# Side-chain replacements in a minibinder against the PH domain of Rho guanine nucleotide exchange factor 6

The starting design was a 74-residue minibinder, modelled with two helices and their connecting loop lying against the PH domain of mouse Rho guanine nucleotide exchange factor 6.

Target sequence: DIKTLGNVIFMSQVVMQHGACEEKEERYFLLFSSVLIMLSASPRMSGFMYQGKIPIAGMVVNRLDEIEGSDCMFEITGSTVERIVVHCNNNQDFQEWMEQLNRLTK

Starting design: SEVLEETVYIMEQVLENLPDQFKSPEEAAAIFMALNQYVAEEMGRPELIEKEYGEALRIAGEMAERWVEIKRNQ

Here is the predicted structure of the unmutated complex.
Amino acid sequence: DIKTLGNVIFMSQVVMQHGACEEKEERYFLLFSSVLIMLSASPRMSGFMYQGKIPIAGMVVNRLDEIEGSDCMFEITGSTVERIVVHCNNNQDFQEWMEQLNRLTK
Amino acid sequence: SEVLEETVYIMEQVLENLPDQFKSPEEAAAIFMALNQYVAEEMGRPELIEKEYGEALRIAGEMAERWVEIKRNQ
């Protein structure tokens, strides 16, 4: 039952990539203590799409900002999710995502 | 419905705690509609997405207006 998701911890627009695919897609990531939800919202499209969720349990998060050309980027992996590379819009969002995701996953 | 009620609960928290994460009232409305789809799916009531579409759209407009009010008062 979703009614007990509790309060949202953080939300921001991000750009993400699946696996080794170079195609980038805009998403809104919405974080709760037990799950990260990914939404797609485009005012120019007829449909709004729920894209999926990633349970916090088993999630592995690695920052990528120490790698060439990877400012404000991190990756999400896990046993049941294909690698996702996340591009934050700015350093402030990046630091908040790192703080909260590391707190929840470690 | 329980779906719309839960979606409103979540959206109000987003608007109150993270208003700077939105760039326009249209974005807020769009996020509400996408969030309602997620909530409907998670509650096992996906039929309510279409059945309650008009009411969801009306409420999305209310959320967009609330966002504008919040930003105006900053």

On binder helix 1, E6 rested against target I2 and K3, I10 against target F32, and V14 against target V8. The loop reached target V8, F10, M11 and Q13. Helix 2 ran from target Y28 and F48 across a hydrophobic strand surface, and its E42 formed a salt bridge with target K53.

All structures and binding effects were computed, not measured. Each mutant was built on and compared with the best design up to that point, termed the reference. Residues belong to the binder unless marked as the target's.

## I31H

I31, on helix 2, only grazed target Y28 and L39. Against the target, the I31H mutant was predicted to perform worse than the reference. Histidine packed against target M11 and Y28, but I10 and V14 lost their contacts with target F32 and V8. A polar ring may have fitted this hydrophobic surface poorly and displaced helix 1.

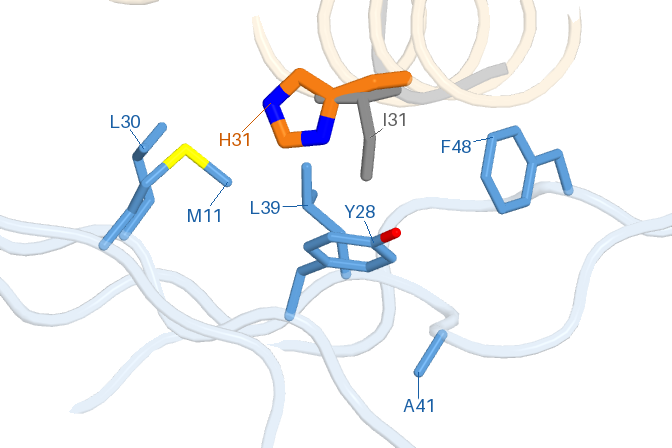
I31H is shown near target M11, Y28 and L39, with the old side chain in gray, the new one in orange and target residues in blue. Throughout, dashed lines are the polar contacts of just the one model drawn; a bond that most other predictions lack is treated as absent in the text.

## A30Y+V39M

On helix 2, A30 lay against target F48, and V39 brushed target I2. The mutant was predicted to lose much of its affinity for the target. It could not be placed reliably, so no contacts were available to explain the loss or assign it to either replacement.

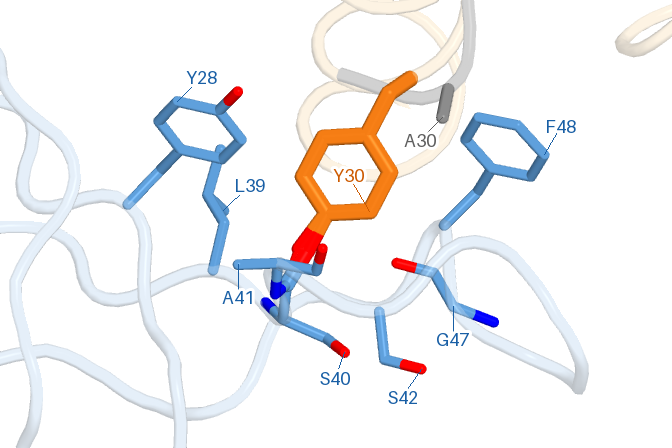
A30Y is shown with target Y28, L39, A41 and F48.

## F22I

The loop residue F22 packed against target M11. Introducing F22I improved modelled binding, and the mutant became the reference. Isoleucine made only marginal contact with target M11, which V14 now reached. The smaller side chain may have let helix 1 settle against that methionine.

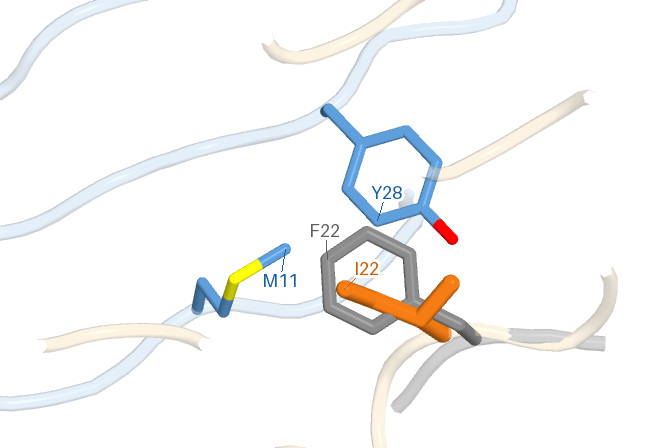
F22I is shown beside target M11 and Y28.

## L18F

In the reference, loop residue L18 contacted target F10 and M11. Taken on its own, L18F appeared to favor predicted binding strongly, and it was carried forward. The ring spanned target V8, I9, F10 and M11, probably covering this nonpolar stretch more fully than leucine. Some packing was lost elsewhere, but Y9 gained a hydrogen bond to target N7, and Q13 bonded to the backbone of target V8.

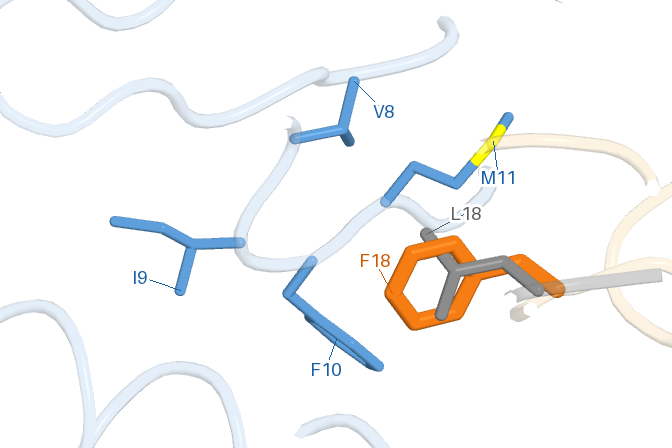
L18F is shown alongside target V8, I9, F10 and M11.

## Y9W+F18E

Y9, on helix 1, hydrogen-bonded to target N7, while F18 covered target V8 through M11. The prediction marked this mutant as probably a far worse binder. W9 only skimmed target G6 and N7, and E18 retained just target F10. Placing a charge on a nonpolar patch was the likely main cost, although the replacements were not separated.

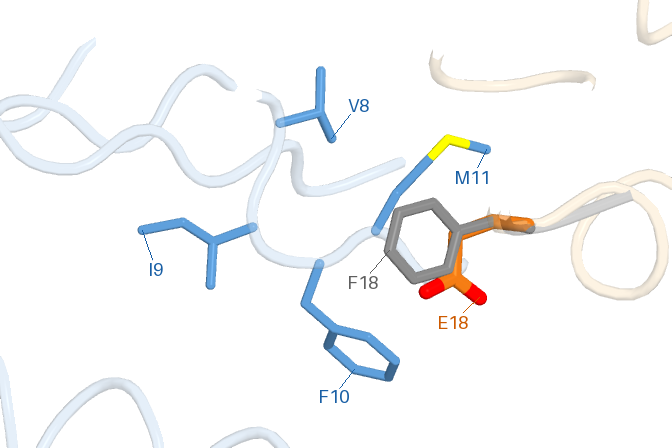
F18E is shown with target V8 through M11.

## Q21F

Q21, in the loop, packed against target M11 and S12 and hydrogen-bonded to target D93 and, through a backbone interaction, target Y28. Here Q21F sharply lowered computed binding. Phenylalanine touched target F10, M11, S12 and D93, but the hydrogen bonds disappeared. Added packing apparently could not compensate for leaving a carboxylate beside a nonpolar ring.

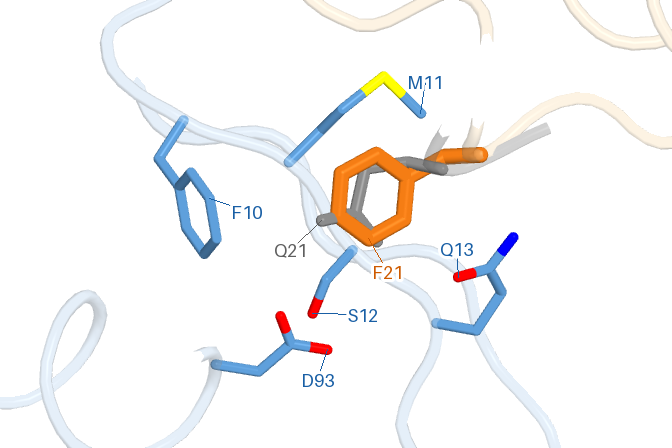
Q21F is shown among target F10, M11, S12 and D93.

## E5M

E5, early in helix 1, had no persistent contact with the target. The E5M mutant was predicted to perform on par with the reference and was not retained. Methionine also found no lasting partner, suggesting that the position lay outside the interface.

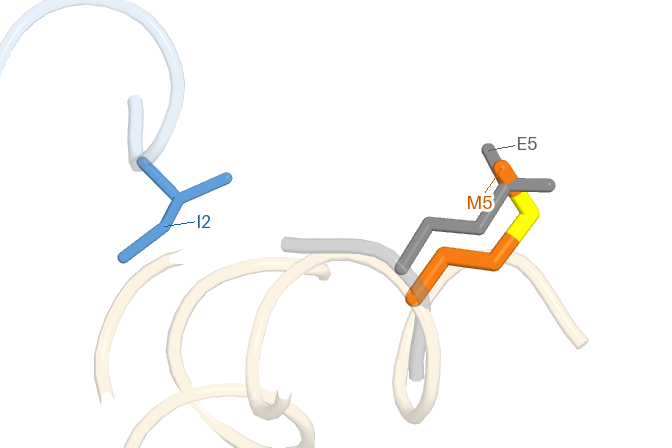
E5M is shown with target I2.

## F18L+E41I

F18 lay along target V8 through M11, and E41, on helix 2, rested on target Y50. The mutant was predicted to lose affinity. L18 reached only target F10 and M11, whereas I41 stayed against target Y50. Because F18L reversed a replacement that had helped in isolation, loss of the ring was the likelier cause.

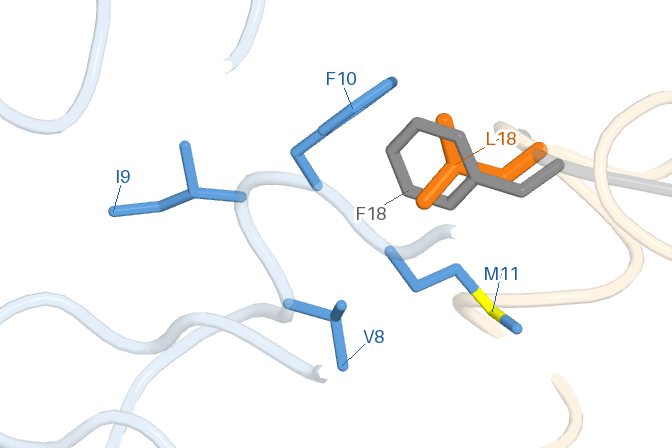
F18L is shown next to target V8, I9, F10 and M11.

## L35I

L35, on helix 2, packed against the target strand residues L30 and L39. Introducing L35I produced no clear shift in modelled binding, and leucine was kept. Isoleucine held target L30 but not target L39, while Q37 gained contact with target M49. Preserving hydrophobic character seemed sufficient despite the altered branching.

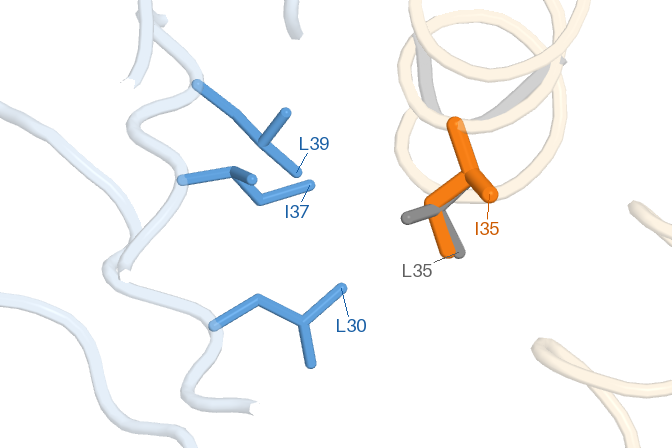
L35I is shown with target L30, I37 and L39.

## A30R

A30 contacted F48 in a target loop. On its own, A30R appeared neutral for predicted binding and was not adopted. Arginine reached target P43, while I31 and A34 lost contact with target F48. The long, flexible side chain could probably be accommodated at the edge of the interface.

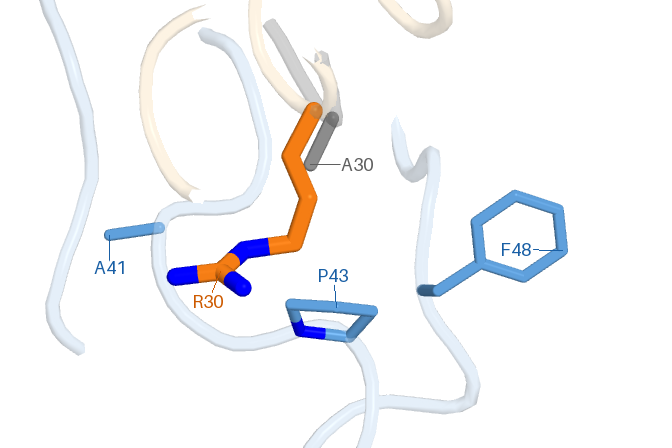
A30R is shown near target A41, P43 and F48.

## K23I

The loop residue K23 hydrogen-bonded to target Q13. K23I was assessed computationally as probably a worse binder. Isoleucine made no stable target contact, and I31 and A34 parted from target F48. Those packing losses had been tolerated with A30R, so the cost may have come from exchanging a polar loop residue for a branched hydrophobe with no partner.

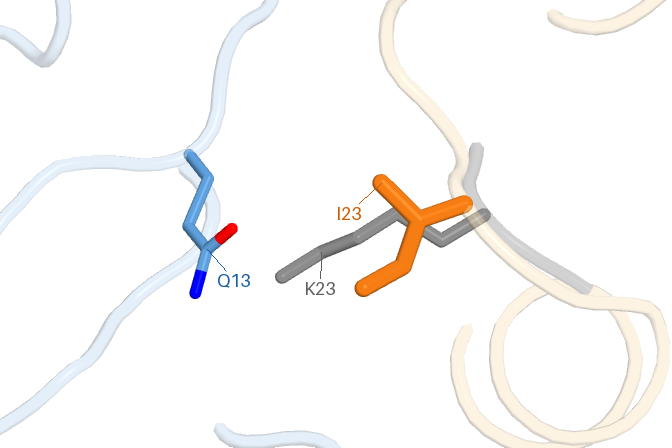
K23I is shown with target Q13.

## E41L

E41 lay against target Y50. Here E41L held computed binding roughly steady, and the reference was unchanged. Leucine packed against the same tyrosine, suggesting that this contact relied on the side chain's carbon atoms more than its charge.

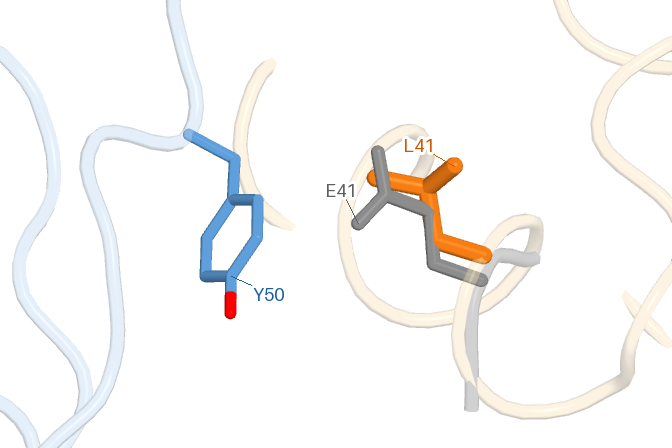
E41L is shown beside target Y50.

## E6A+Q13N

On helix 1, E6 touched target L5 and hydrogen-bonded to its backbone. Q13 contacted target N7 and V8 and bonded to the latter's backbone. The mutant was predicted to perform about as well as the reference and was not carried forward. A6 merely brushed target I2, while N13 preserved the glutamine's interactions. The shorter amide seemed adequate, and the hydrogen bonds from E6, Y9 and K23 were lost without evident net cost.

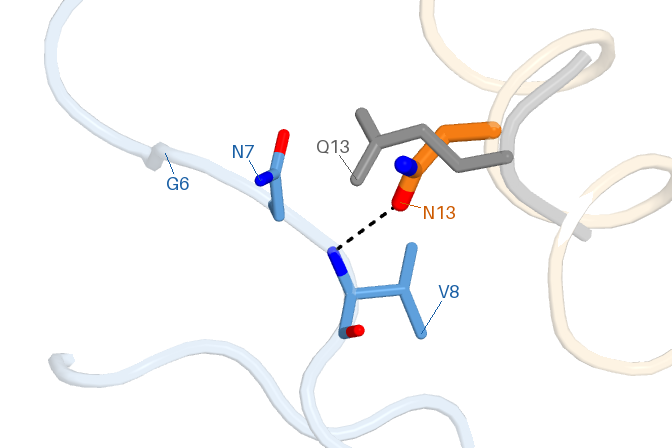
Q13N is shown with target G6, N7 and V8.

## E6Q+L35K

E6 engaged target L5, and L35 sat on target L30 and L39. This mutant was predicted to suffer a large loss of affinity. No dependable bound arrangement emerged. Since position 6 had tolerated alanine, driving a charged lysine into the hydrophobic strand surface was the more plausible cause, though L35K was not tested alone.

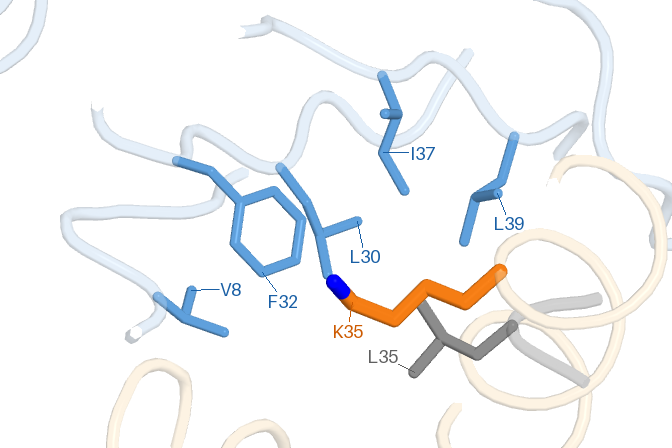
L35K, superimposed on the earlier design's pose, is shown with target L30, F32, I37 and L39.

## E27Y+I31Q

On helix 2, E27 packed against and hydrogen-bonded to target Y28, while I31 contacted target Y28 and F48. Introducing both replacements brought a decline in modelled binding. Y27 kept the packing without the hydrogen bond, and Q31 touched target M11 instead of the aromatic residues. Either could have been responsible, although the result agreed with I31H in suggesting that position 31 disfavored polar side chains.

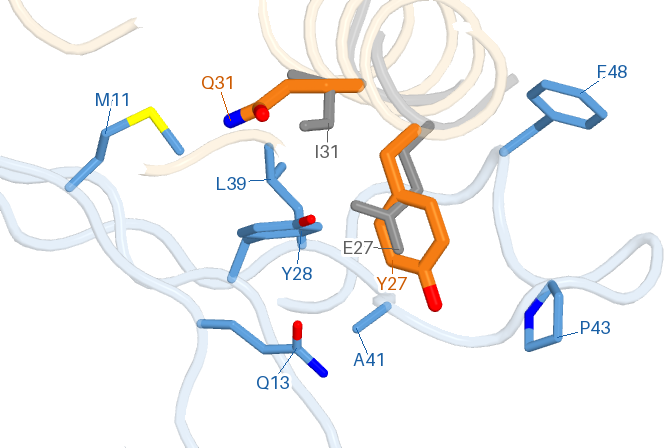
E27Y and I31Q are shown with target M11, Y28, L39 and F48.

## A34W

A34, on helix 2, nestled against target L39, F48 and M49. Taken alone, A34W appeared to disfavor predicted binding. Tryptophan additionally reached target S40 and Q51, but A30 and I31 lost target F48, and Q37 lost its hydrogen bond to the backbone of target Y50. The bulky indole probably wedged neighboring parts of the helix away.

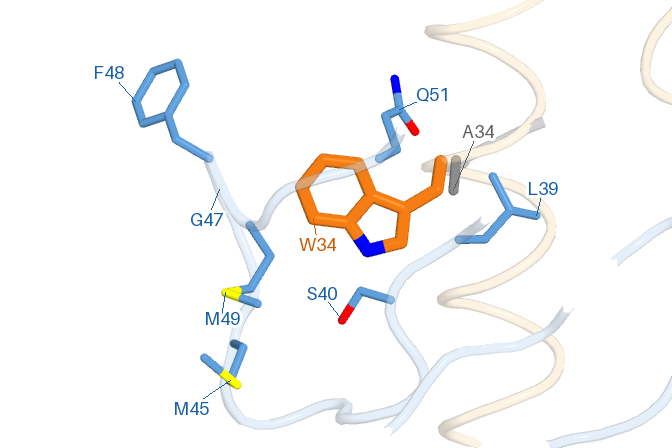
A34W is shown among target L39, S40, F48, M49 and Q51.

## E6M

E6 packed against target L5 and bonded to its backbone. The prediction classed E6M as probably a neutral change, and glutamate was kept. Methionine lay against target I2 and K3 instead, again suggesting that the hydrogen bond was dispensable.

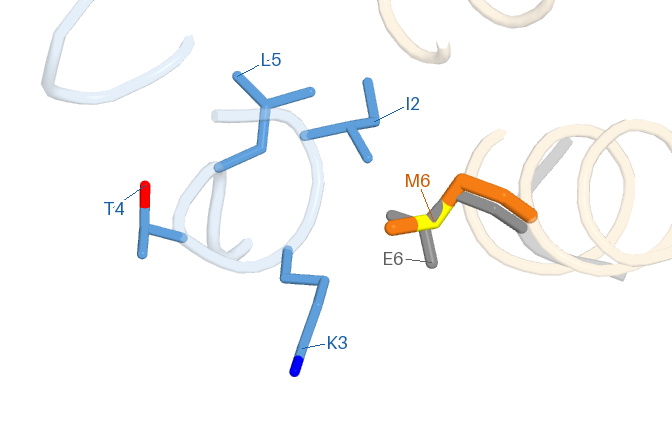
E6M is shown with target I2, K3, T4 and L5.

## A30G+Y38F

A30 rested on target F48, and Y38, further along helix 2, contacted target L5, F32, I37 and Y50. Here the pair raised computed binding and became the reference. G30 scarcely reached target F48, while F38 packed against target I2, L5, I37 and Y50. Removing the hydroxyl may have suited this hydrophobic pocket, or glycine may have allowed the helix to shift; neither replacement was isolated.

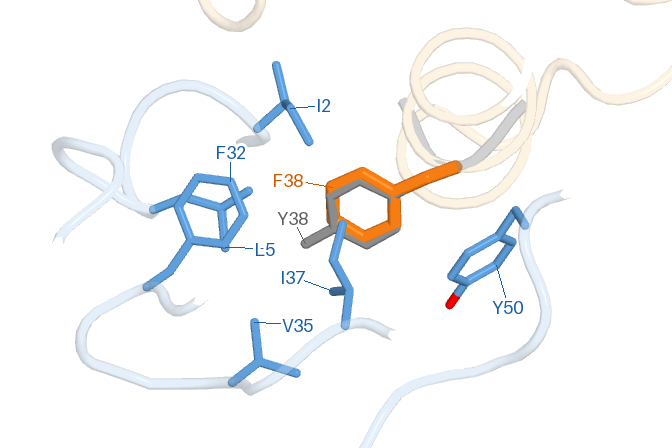
Y38F is shown among target I2, L5, F32, I37 and Y50.

## L18F+F22I+A30G+Y38F

The best design overall combined these replacements. Its interface was modelled with confidence, and it was predicted to bind far better than the starting design.

Final design: SEVLEETVYIMEQVLENFPDQIKSPEEAAGIFMALNQFVAEEMGRPELIEKEYGEALRIAGEMAERWVEIKRNQ

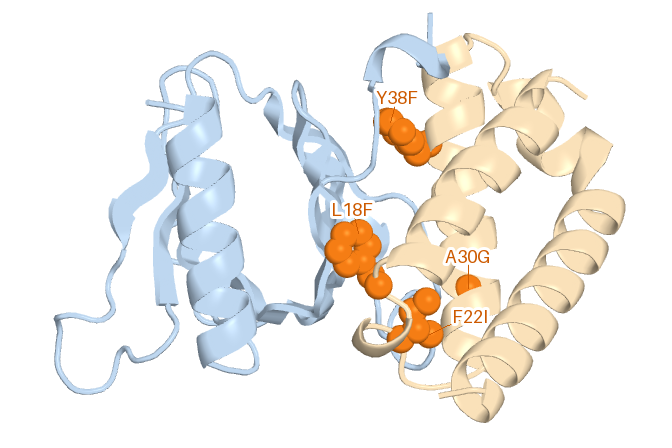
The whole final complex is shown with the target in pale blue, the binder in pale orange and the side chains that differ from the start as orange spheres.

## What the predictions favored

The predictions favored hydrophobic coverage of the target's strands, bordered by specific polar contacts. In the loop, the clearest preferences were phenylalanine at 18 across target V8 through M11, and hydrogen-bonding glutamine at 21 beside target D93. Isoleucine was preferred to phenylalanine at 22. Lysine was preferred to isoleucine at 23, although its hydrogen bond was absent from the best design. On helix 1, either amide at 13 reached the backbone of target V8.

Along helix 2, the favored pattern was a nonpolar residue at 31 against target Y28 and F48, a small one at 34, and an aliphatic one at 35 against target L30. Phenylalanine at 38, near target I2, L5, I37 and Y50, was favored together with glycine at 30. The E27 hydrogen bond to target Y28 and the E42 salt bridge to target K53 flanked this core, though neither was tested alone.

Replacements at 5, 6 and 41 offered no evident gain. The changes to avoid, according to the predictions, were an aromatic ring at 21, bulk at 34, polarity at 31, the A30Y+V39M combination and, as inferred from paired replacements, charge at 18 or 35.